The target is ferrous iron transport protein A from Oscillospiraceae: MWAEQSVTGRANPAPIGGVIPLAMADAGVEMQVMSVKGKEDTKRFLETLGFTKGSEVSVVNRMGGNVIVRVKESRVAISQSMAAKILCCGKE

The starting binder is an antibody Fv: VH: QVQLQQSGAELMKPGASVKISCKATGYTFTNYFMEWVKQRPGHGLEWIGEILMEDGEAHYNEKFKGKATFTADKSSNTAYMQLSSLTSEDSAVYYCARDDYTSYSGFAYWGQGTSVTVSS VL: DIKMTQSPSSMYASLGERVTITCKASQDIDSLLNWFQQKPGKSPKTLIYRAKYLADGVPSRFSGSGSGQDYSLTISSLEYEDMGIYYCLQYYTDPYTFGSGTKLEIK

Co-folded model of the target and the binder:
């Protein structure tokens, strides 16, 4: 579990102009996907789950090393490592 | 704040391998990418690839596949790049860099660089 | 691969002059572009991220603009400490690619 839920309290929402990994976003903060990093297969997999540029996204909660994410109209569970590969910004 | 300290300069023979380290201090999150960049005089800057520190998964610029290998030790917050089968074209300064989510910028922190010289 | 065409390759300018450096991407990169300054013997330093946002500690005389394929870095009033080589970087898609650099000298 990364950063023990940010013991420093540094997990911030994406501000205007900023880009953060989805893995570091606070629960309930509405954002949109800016890009997806990683190997081609990883990017393709995340895109099939709905993580494409412009998709609305938020963290719902965290459970057992997973991040529960609302993407578009669906909820999916992905690992912290996968969530780290999804770069998000504030909604335009 | 975040500082990236790289290992010292290396003088190498053709055909050898070298391993460069990059230790991050000042912030303990391991859920970030470490970027690796090559700079040769007259050739500008080239992105080699990146590694996610948390899971150790690496992604390479295709140009450097087979040349560079990344590993990470998240317990020491240290990333490594190994260059194999060295030739004179590998003589360069190599940088590590990482994003900073508090300043919300990519390539926000850079190591001081590691010079690799491959002599004939 | 996205080609970053940086102009000019070098230039001379006077103290206090307004300086503009450009990068053109071979495709739309959605403002996922940074500007860096590199002084001799030093590592690159981030000036501008996401095309227009000033990095912490960077003087306000630096600014970035542009969108799509066309981006600019502007120094509103040149100072001696601004000499160096300037690079753009796109991080829209891998491989991430740098411009070839602009060497800025004061005459």
């Amino acid at each position: 579990m990364w950063a023990e839920q940010s013991v420093t309290g540094r997990a911030n929402p994406a501000p205007i102009g900023g880009v953060i990994p989805l893995a570091m976003a606070d629960a309930g903060v509405e954002m949109q996907v800016m890009s997806v990093k990683g190997k081609e297969d990883t990017k393709r997999f995340l895109e099939t789950l709905g993580f494409t540029k412009g998709s609305e996204v938020s963290v719902v909660n965290r459970m057992g090393g997973n991040v529960i994410v609302r993407v578009k109209e669906s909820r999916v569970a992905i690992s912290q490592s996968m969530a780290a590969k999804i770069l998000c910004c504030g909604k335009e | 704040q975040v500082q990236l300290q790289q290992s010292g300069a290396e003088l190498m023979k053709p055909g050898a391998s070298v391993k460069i380290s990059c230790k991050a201090t000042g912030y303990t999150f391991t859920n970030y990418f470490m970027e690796w960049v090559k700079q040769r005089p007259g050739h500008g800057l080239e992105w080699i690839g990146e590694i996610l520190m948390e899971d150790g998964e690496a992604h390479y610029n295709e140009k450097f596949k087979g040349k560079a290998t990344f590993t990470a030790d998240k317990s020491s917050n240290t990333a490594y790049m190994q260059l194999s089968s060295l030739t004179s074209e590998d003589s360069a300064v190599y940088y590590c860099a990482r994003d900073d989510y508090t300043s919300y910028s990519g390539f926000a922190y850079w190591g001081q660089g590691t010079s690799v010289t491959v002599s004939s | 691969d996205i080609k970053m065409t940086q102009s000019p390759s070098s230039m001379y300018a006077s103290l206090g002059e307004r300086v503009t450096i450009t990068c053109k991407a071979s495709q739309d990169i959605d403002s996922l572009l940074n500007w860096f300054q590199q002084k001799p013997g030093k590592s690159p330093k981030t000036l501008i991220y996401r095309a227009k946002y000033l990095a912490d500690g960077v003087p306000s005389r630096f600014s970035g603009s542009g969108s799509g394929q066309d981006y600019s870095l502007t120094i509103s009033s040149l100072e001696y400490e601004d000499m160096g080589i300037y690079y753009c970087l796109q991080y829209y898609t891998d491989p991430y690619t740098f411009g070839s650099g602009t060497k800025l000298e004061i005459k």

The site is rich in lysine. Target Lys37 forms salt bridges with heavy-chain Glu35, Glu50 and Asp99, and target Lys85 with heavy-chain Asp55 and Glu57. Light-chain Asp94 pairs with target Lys43, and light-chain Asp30 with target Lys53. The target also offers uncharged surface at Gly17, Val19, Met24, Met34 and Ala84. Numbering runs sequentially along each chain, without an antibody scheme. All structures and binding outcomes here are computed, not measured.

Step 1 changes heavy-chain asparagine 31 to glutamine, in CDR-H1. Following this edit, the antibody is predicted to bind about as strongly as before. The longer amide keeps target Ala84 and reaches Ala23, but elsewhere heavy-chain Asp99 loses its salt bridge to target Lys37 and light-chain Arg50 leaves target Val19. The starting design remains the baseline, meaning the best design so far, on which each edit is made.

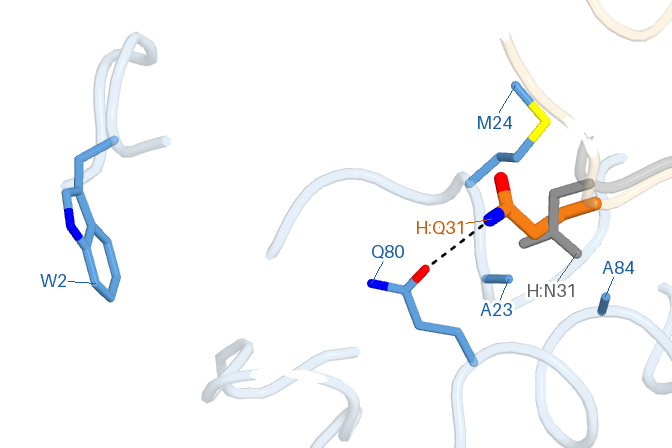
Heavy-chain asparagine 31 to glutamine near target Ala23 and Ala84, with the old side chain gray, the new one orange and target residues blue. In every panel, a dashed line is a polar contact in that particular model; the description keeps to bonds found in a majority of the models.

Step 2, heavy-chain tyrosine 27 to valine within CDR-H1, has a neutral influence on predicted binding. Neither side chain makes lasting contact with the target, which probably explains why the ring is dispensable. Heavy-chain Asn31 gains a hydrogen bond to the backbone of target Gln80, but the edit is not kept.

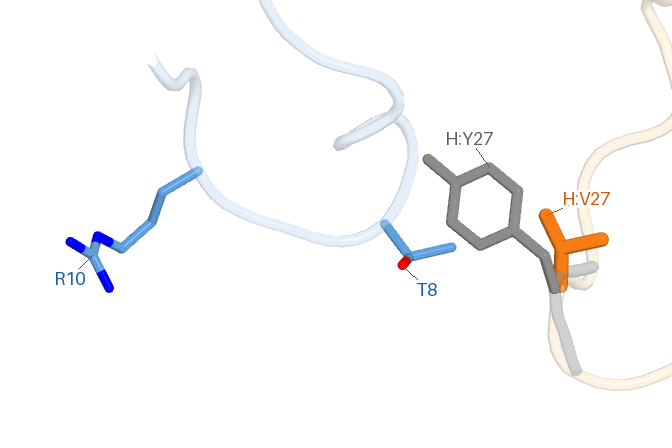
Heavy-chain tyrosine 27 to valine, with target Thr8 and Arg10.

In step 3, the variant with heavy-chain tyrosine 104 to lysine behaves in the model much like the baseline. This CDR-H3 tyrosine only grazes target Gly18, Val19 and Ile20, so there seems little to lose, and lysine finds no stable partner. Tyrosine stays.

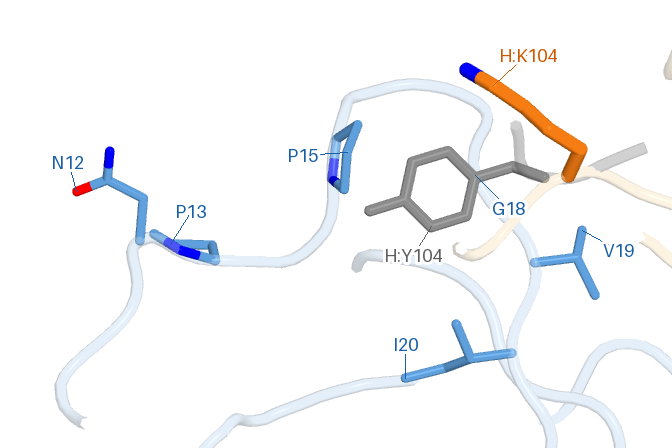
Heavy-chain tyrosine 104 to lysine, with target Gly18, Val19 and Ile20.

Step 4 combines heavy-chain glutamate 54 to serine with heavy-chain tyrosine 101 to glutamine. The variant shows reduced predicted binding and is dropped. Beforehand, Glu54 in CDR-H2 brushes target Ser81, while Tyr101 in CDR-H3 rests against target Met24. Losing an aromatic ring beside methionine is a plausible cost, but the variant has no reliable pose and the two edits cannot be separated.

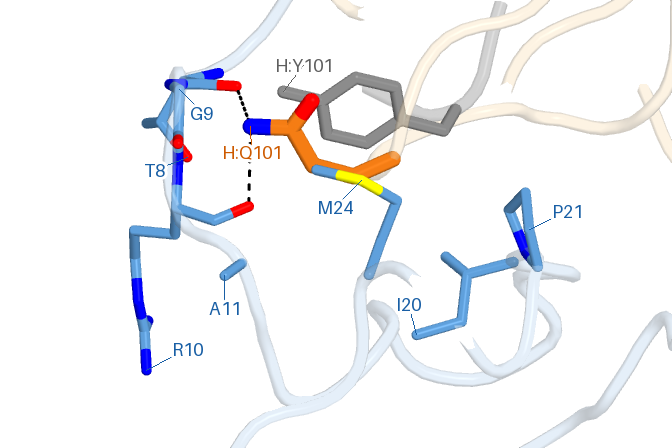
Heavy-chain tyrosine 101 to glutamine, with target Ile20, Pro21 and Met24.

Step 5 is light-chain tyrosine 92 to asparagine, in CDR-L3. Under this edit, predicted binding is better. Tyrosine lies against target Lys53, whereas asparagine hydrogen-bonds to it, and a small amide that accepts a bond from the ammonium group may suit this lysine better than a bulky ring. Heavy-chain Asn31 also picks up a bond to the backbone of target Gln80. This becomes the baseline.

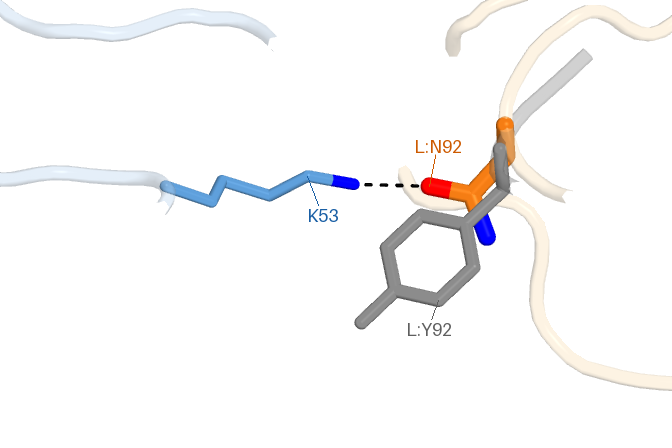
Light-chain tyrosine 92 to asparagine, with target Lys53.

Step 6 changes light-chain aspartate 94 to asparagine. Per the model, binding moves downward. The amide is nearly the same size but uncharged, and the salt bridge to target Lys43 disappears with no steady contact in its place. The pose shifts, and light-chain Asn92 loses its bond to target Lys53. The charge appears to anchor CDR-L3, and aspartate stays.

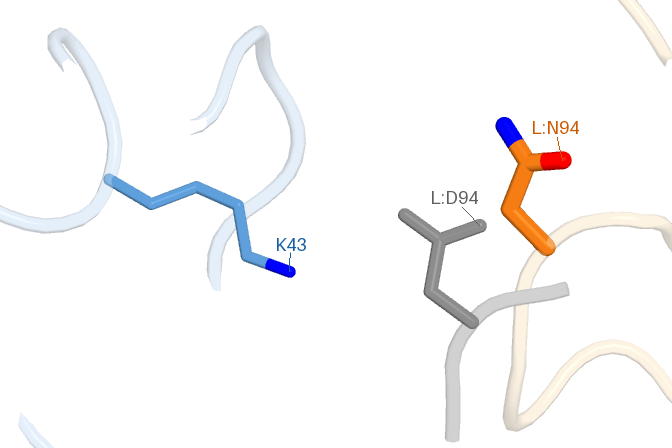
Light-chain aspartate 94 to asparagine, with target Lys43.

Step 7 changes light-chain tyrosine 49 to arginine, in the framework. Following this edit, modelled binding is about as strong as before. Tyrosine skims target Pro15, Gly17 and Gly18, and arginine, in a shifted pose, skims only Gly17. That stretch has no acidic side chain to reward a positive charge. The baseline is unchanged.

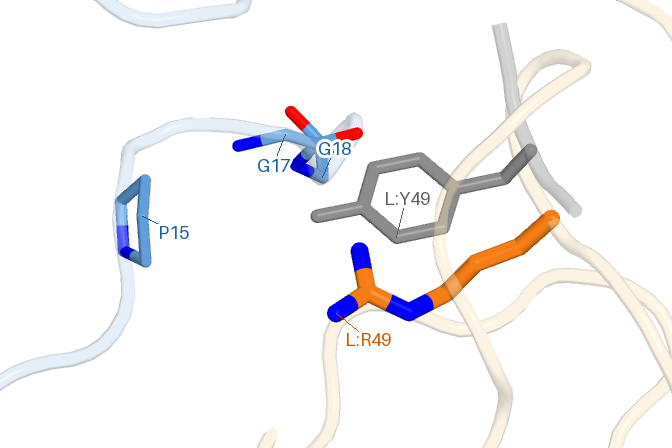
Light-chain tyrosine 49 to arginine, with target Pro15, Gly17 and Gly18.

Step 8, heavy-chain leucine 52 to glutamate plus heavy-chain glutamate 57 to aspartate within CDR-H2, strongly disfavors predicted binding. In the baseline, Leu52 sits against target Ser81, Ala84 and Lys85. Heavy-chain Glu57 lies along target Lys39, hydrogen-bonds to Thr42 and pairs with Lys85. The variant cannot be placed with confidence, so I can only infer that burying a charge at the leucine's position, shortening the acid, or both are costly. Neither edit is kept.

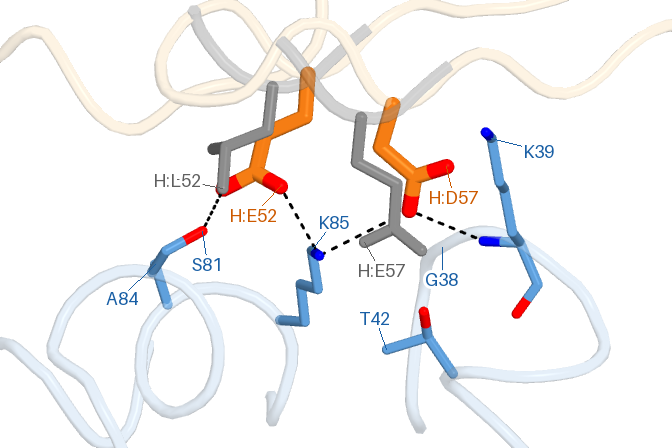
Heavy-chain leucine 52 to glutamate and glutamate 57 to aspartate, with target Lys39, Thr42, Ser81, Ala84 and Lys85.

Step 9 makes three edits: heavy-chain leucine 52 to glutamine, heavy-chain glutamate 57 to aspartate and light-chain tyrosine 96 to tryptophan. The variant behaves as a compromised binder in the prediction. The glutamine hydrogen-bonds to target Lys85 and the Ser81 backbone but gives up Ala84. The aspartate bridges target Lys39 and Lys85 but loses Thr42, and the tryptophan presses on target Lys37, which tyrosine hardly reached.

The pose also shifts, separating heavy-chain Phe29 from target Met24 and heavy-chain Asn31 from target Gln80. The new contacts apparently fail to repay these losses, though no single edit can be blamed. All three are discarded.

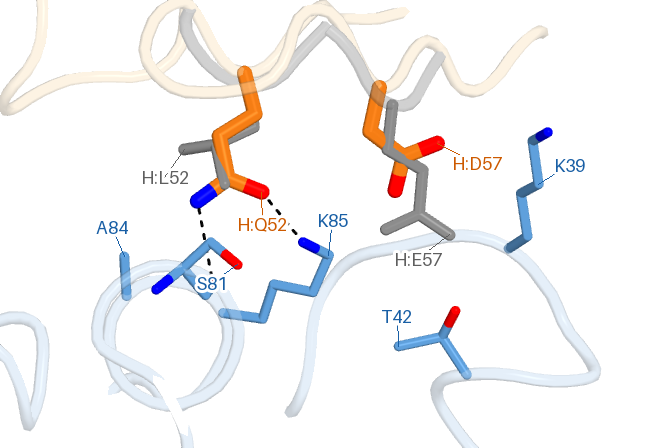
Heavy-chain leucine 52 to glutamine and glutamate 57 to aspartate, with target Lys39, Thr42, Ser81, Ala84 and Lys85.

Step 10 pairs heavy-chain asparagine 31 to glutamine with heavy-chain tyrosine 104 to serine. The variant shows improved predicted binding. Glutamine trades the backbone hydrogen bond at target Gln80 for packing against Gln80 and Ala84. Serine gives up the contacts that tyrosine makes in this baseline with target Gly18 and Val19, while heavy-chain Tyr101 gains target Leu87. The glutamine alone is neutral in step 1, but on a different baseline, so the credit remains unassigned. Both edits carry forward.

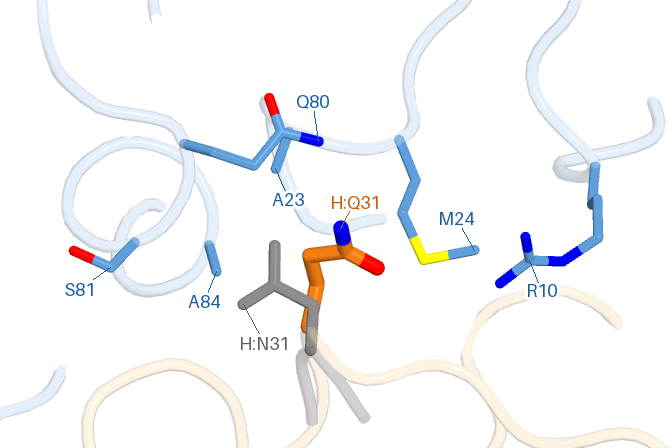
Heavy-chain asparagine 31 to glutamine, with target Gln80 and Ala84.

Step 11 is heavy-chain glutamate 50 to aspartate, in CDR-H2. Under this edit, computed binding is better. Both acids form a salt bridge with target Lys37, so the contacts do not explain the gain, though a shorter side chain may have less flexibility to lose on pairing. Aspartate joins the baseline.

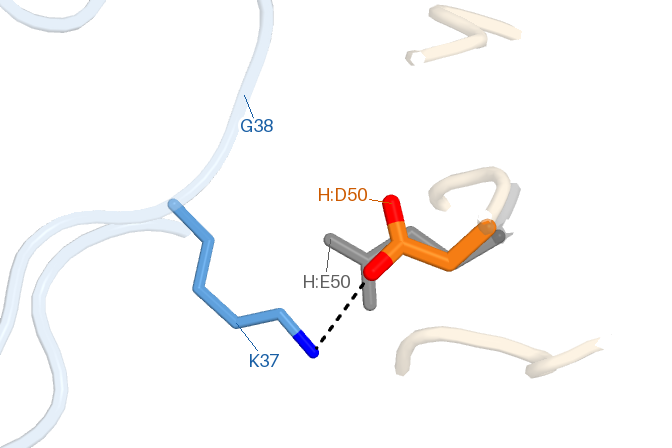
Heavy-chain glutamate 50 to aspartate, with target Lys37 and Gly38.

Step 12 changes light-chain arginine 50 to asparagine, in CDR-L2. Per the model, binding drops sharply. Both residues hydrogen-bond to the backbone of target Gly17, but only arginine also lies against Gly17, Met34 and Cys89, suggesting that its length matters. Heavy-chain Glu57 loses a bond to the backbone of target Lys39 as well. Arginine stays.

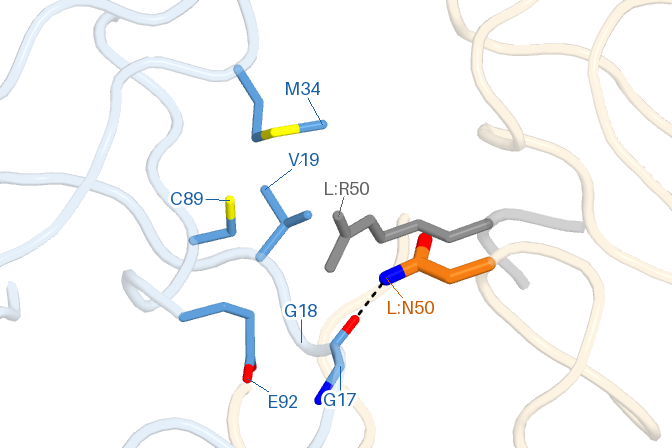
Light-chain arginine 50 to asparagine, with target Gly17, Met34 and Cys89.

Step 13 changes light-chain aspartate 30 to isoleucine, in CDR-L1. Following this edit, the antibody is expected to bind about as well as before. The salt bridge to target Lys53 becomes a glancing contact, and heavy-chain Gln31 leaves target Met24. Light-chain Asn92 adds a backbone hydrogen bond to target Lys53, which may compensate. The edit is not adopted.

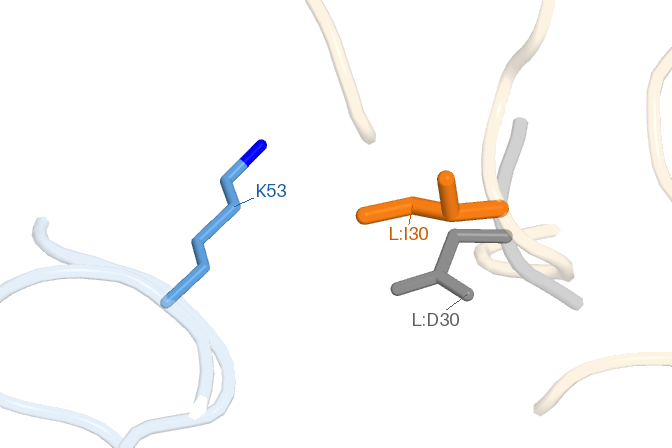
Light-chain aspartate 30 to isoleucine, with target Lys53.

Step 14, light-chain arginine 50 to serine, disfavors predicted binding. Serine only brushes target Gly17, Gly18 and Val19, losing the backbone hydrogen bond and the reach to Met34 and Cys89. Heavy-chain Tyr27 gains a contact with target Gln5. Both short replacements point to the value of arginine's packing, although these contacts leave it unclear why serine costs less than asparagine. The baseline stands.

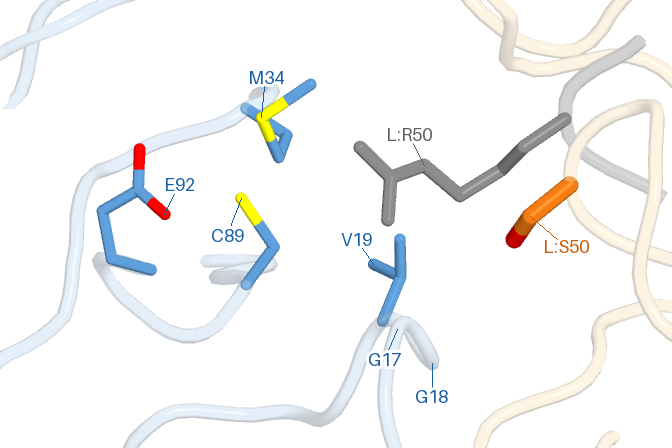
Light-chain arginine 50 to serine, with target Gly17, Val19, Met34 and Cys89.

Step 15 combines heavy-chain phenylalanine 33 to valine, heavy-chain glutamate 57 to isoleucine and light-chain tyrosine 49 to asparagine. The variant is modelled as a severely compromised binder. In the baseline, the phenylalanine lies against target Lys37 and Lys85, the glutamate engages target Lys39, Thr42 and Lys85, and the tyrosine covers target Gly17. Removing both rings and the charge plausibly undermines several anchors at once, but no trustworthy pose emerges to show which matters most. None is kept.

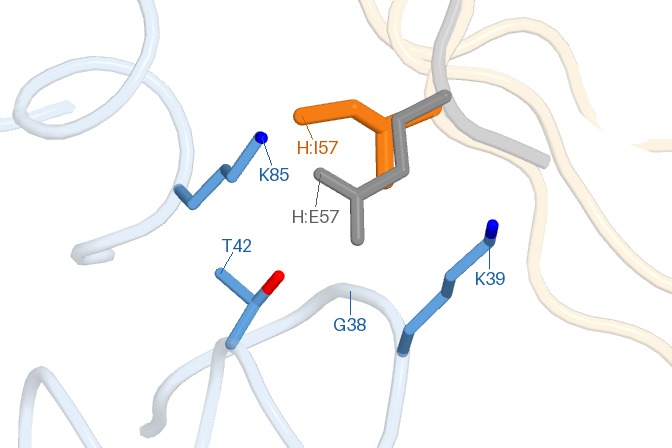
Heavy-chain glutamate 57 to isoleucine, with the variant laid onto the earlier design's pose beside target Lys39, Thr42 and Lys85.

In step 16, the heavy-chain tyrosine 101 to methionine variant shows essentially unchanged predicted binding. Tyrosine here contacts target Ile20 and Pro21, while methionine settles on target Met24, and heavy-chain Glu54 gains target Ser81. One hydrophobic contact seems to substitute for another. The baseline keeps tyrosine.

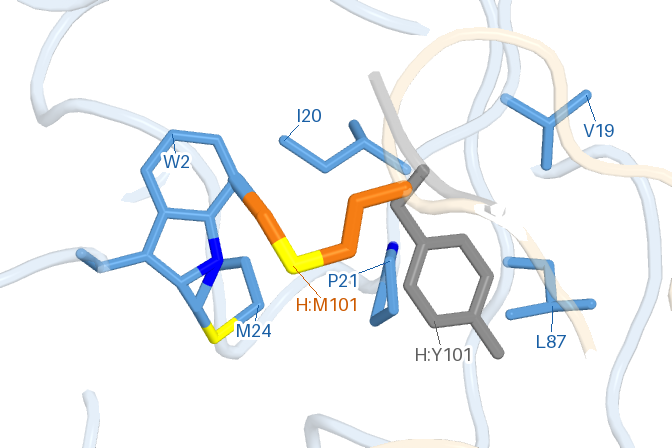
Heavy-chain tyrosine 101 to methionine, with target Ile20, Pro21 and Met24.

Step 17 makes three heavy-chain edits in CDR-H3: aspartate 100 to serine, serine 104 to histidine and glycine 106 to tyrosine. Under these edits, predicted binding is better. Of the old residues, only the aspartate even grazes the target, at Val19, and its replacement makes no lasting contact. The histidine nestles against target Ala14, Pro15, Gly18, Val19 and Ile20, with a backbone-to-backbone hydrogen bond to Val19. The tyrosine meets target Val19 and Leu87 and hydrogen-bonds to Lys37.

Elsewhere, heavy-chain Gln31 gains target Ala23, and heavy-chain Tyr32 gains target Pro21 and Met24 as heavy-chain Tyr101 leaves that proline. Rings with polar groups seem well suited to a largely nonpolar patch bordered by lysine, but no edit is tested alone. All three enter the baseline.

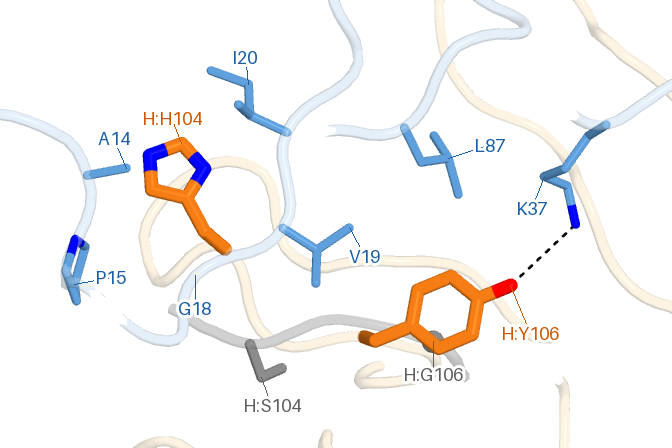
Heavy-chain serine 104 to histidine and glycine 106 to tyrosine, with the old binder laid onto the new pose beside target Pro15, Val19, Lys37 and Leu87.

Step 18 changes heavy-chain leucine 52 to alanine. Per the model, binding moves downward. Leucine covers target Ser81, Ala84 and Lys85, whereas alanine scarcely reaches Lys85. Heavy-chain Tyr32 also loses target Pro21 and Met24, and heavy-chain Tyr106 loses target Val19, though heavy-chain Phe33 gains target Gly38. A methyl group is probably too small to seat the antibody on this helix. Leucine stays.

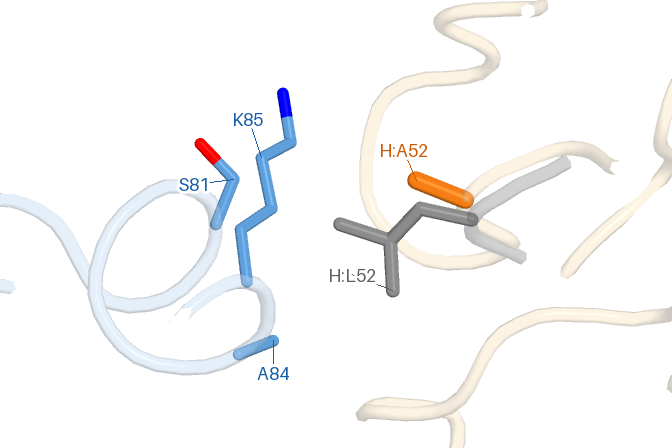
Heavy-chain leucine 52 to alanine, with target Ser81, Ala84 and Lys85.

The best design is the one from step 17, predicted to bind far better than the start. It carries heavy-chain Gln31, Asp50, Ser100, His104 and Tyr106, plus light-chain Asn92: VH: QVQLQQSGAELMKPGASVKISCKATGYTFTQYFMEWVKQRPGHGLEWIGDILMEDGEAHYNEKFKGKATFTADKSSNTAYMQLSSLTSEDSAVYYCARDSYTSHSYFAYWGQGTSVTVSS VL: DIKMTQSPSSMYASLGERVTITCKASQDIDSLLNWFQQKPGKSPKTLIYRAKYLADGVPSRFSGSGSGQDYSLTISSLEYEDMGIYYCLQYNTDPYTFGSGTKLEIK

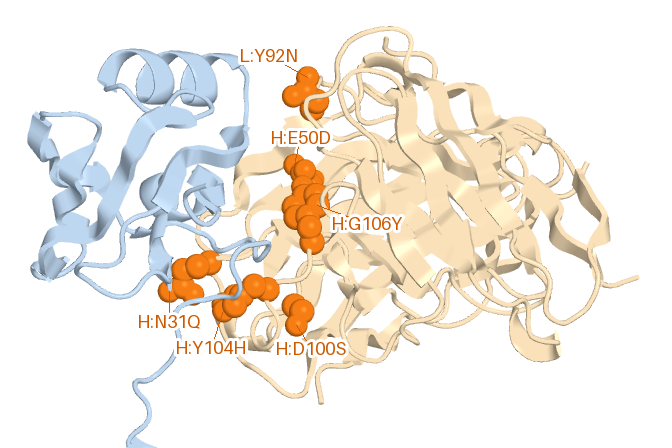
The whole final complex, with the target pale blue, the binder pale orange and side chains that differ from the start as orange spheres.

The predictions favor a binder that meets the target's lysines with acids: heavy-chain Glu35 and Asp50 for Lys37, heavy-chain Asp55 and Glu57 for Lys85, and light-chain Asp94 for Lys43. Target Lys53 is well served by a small amide at light-chain 92, and with that present its salt bridge appears optional.

Around those charges, the predictions favor side chains large enough to cover the surface. These include heavy-chain Leu52 on the target's Ser81 to Lys85 helix, heavy-chain Phe33 against target Lys37 and Lys85, and light-chain Arg50 reaching target Met34 and Cys89. Tyrosine or methionine serves at heavy-chain 101. Heavy-chain Gln31, His104 and Tyr106 extend the coverage, though each is favored only as part of a combination.

Avoid shortening light-chain Arg50, shrinking heavy-chain Leu52 or neutralizing light-chain Asp94. Be wary, too, of polar residues at heavy-chain 52 and of replacing heavy-chain Glu57, since every combination containing those edits is predicted to bind more weakly.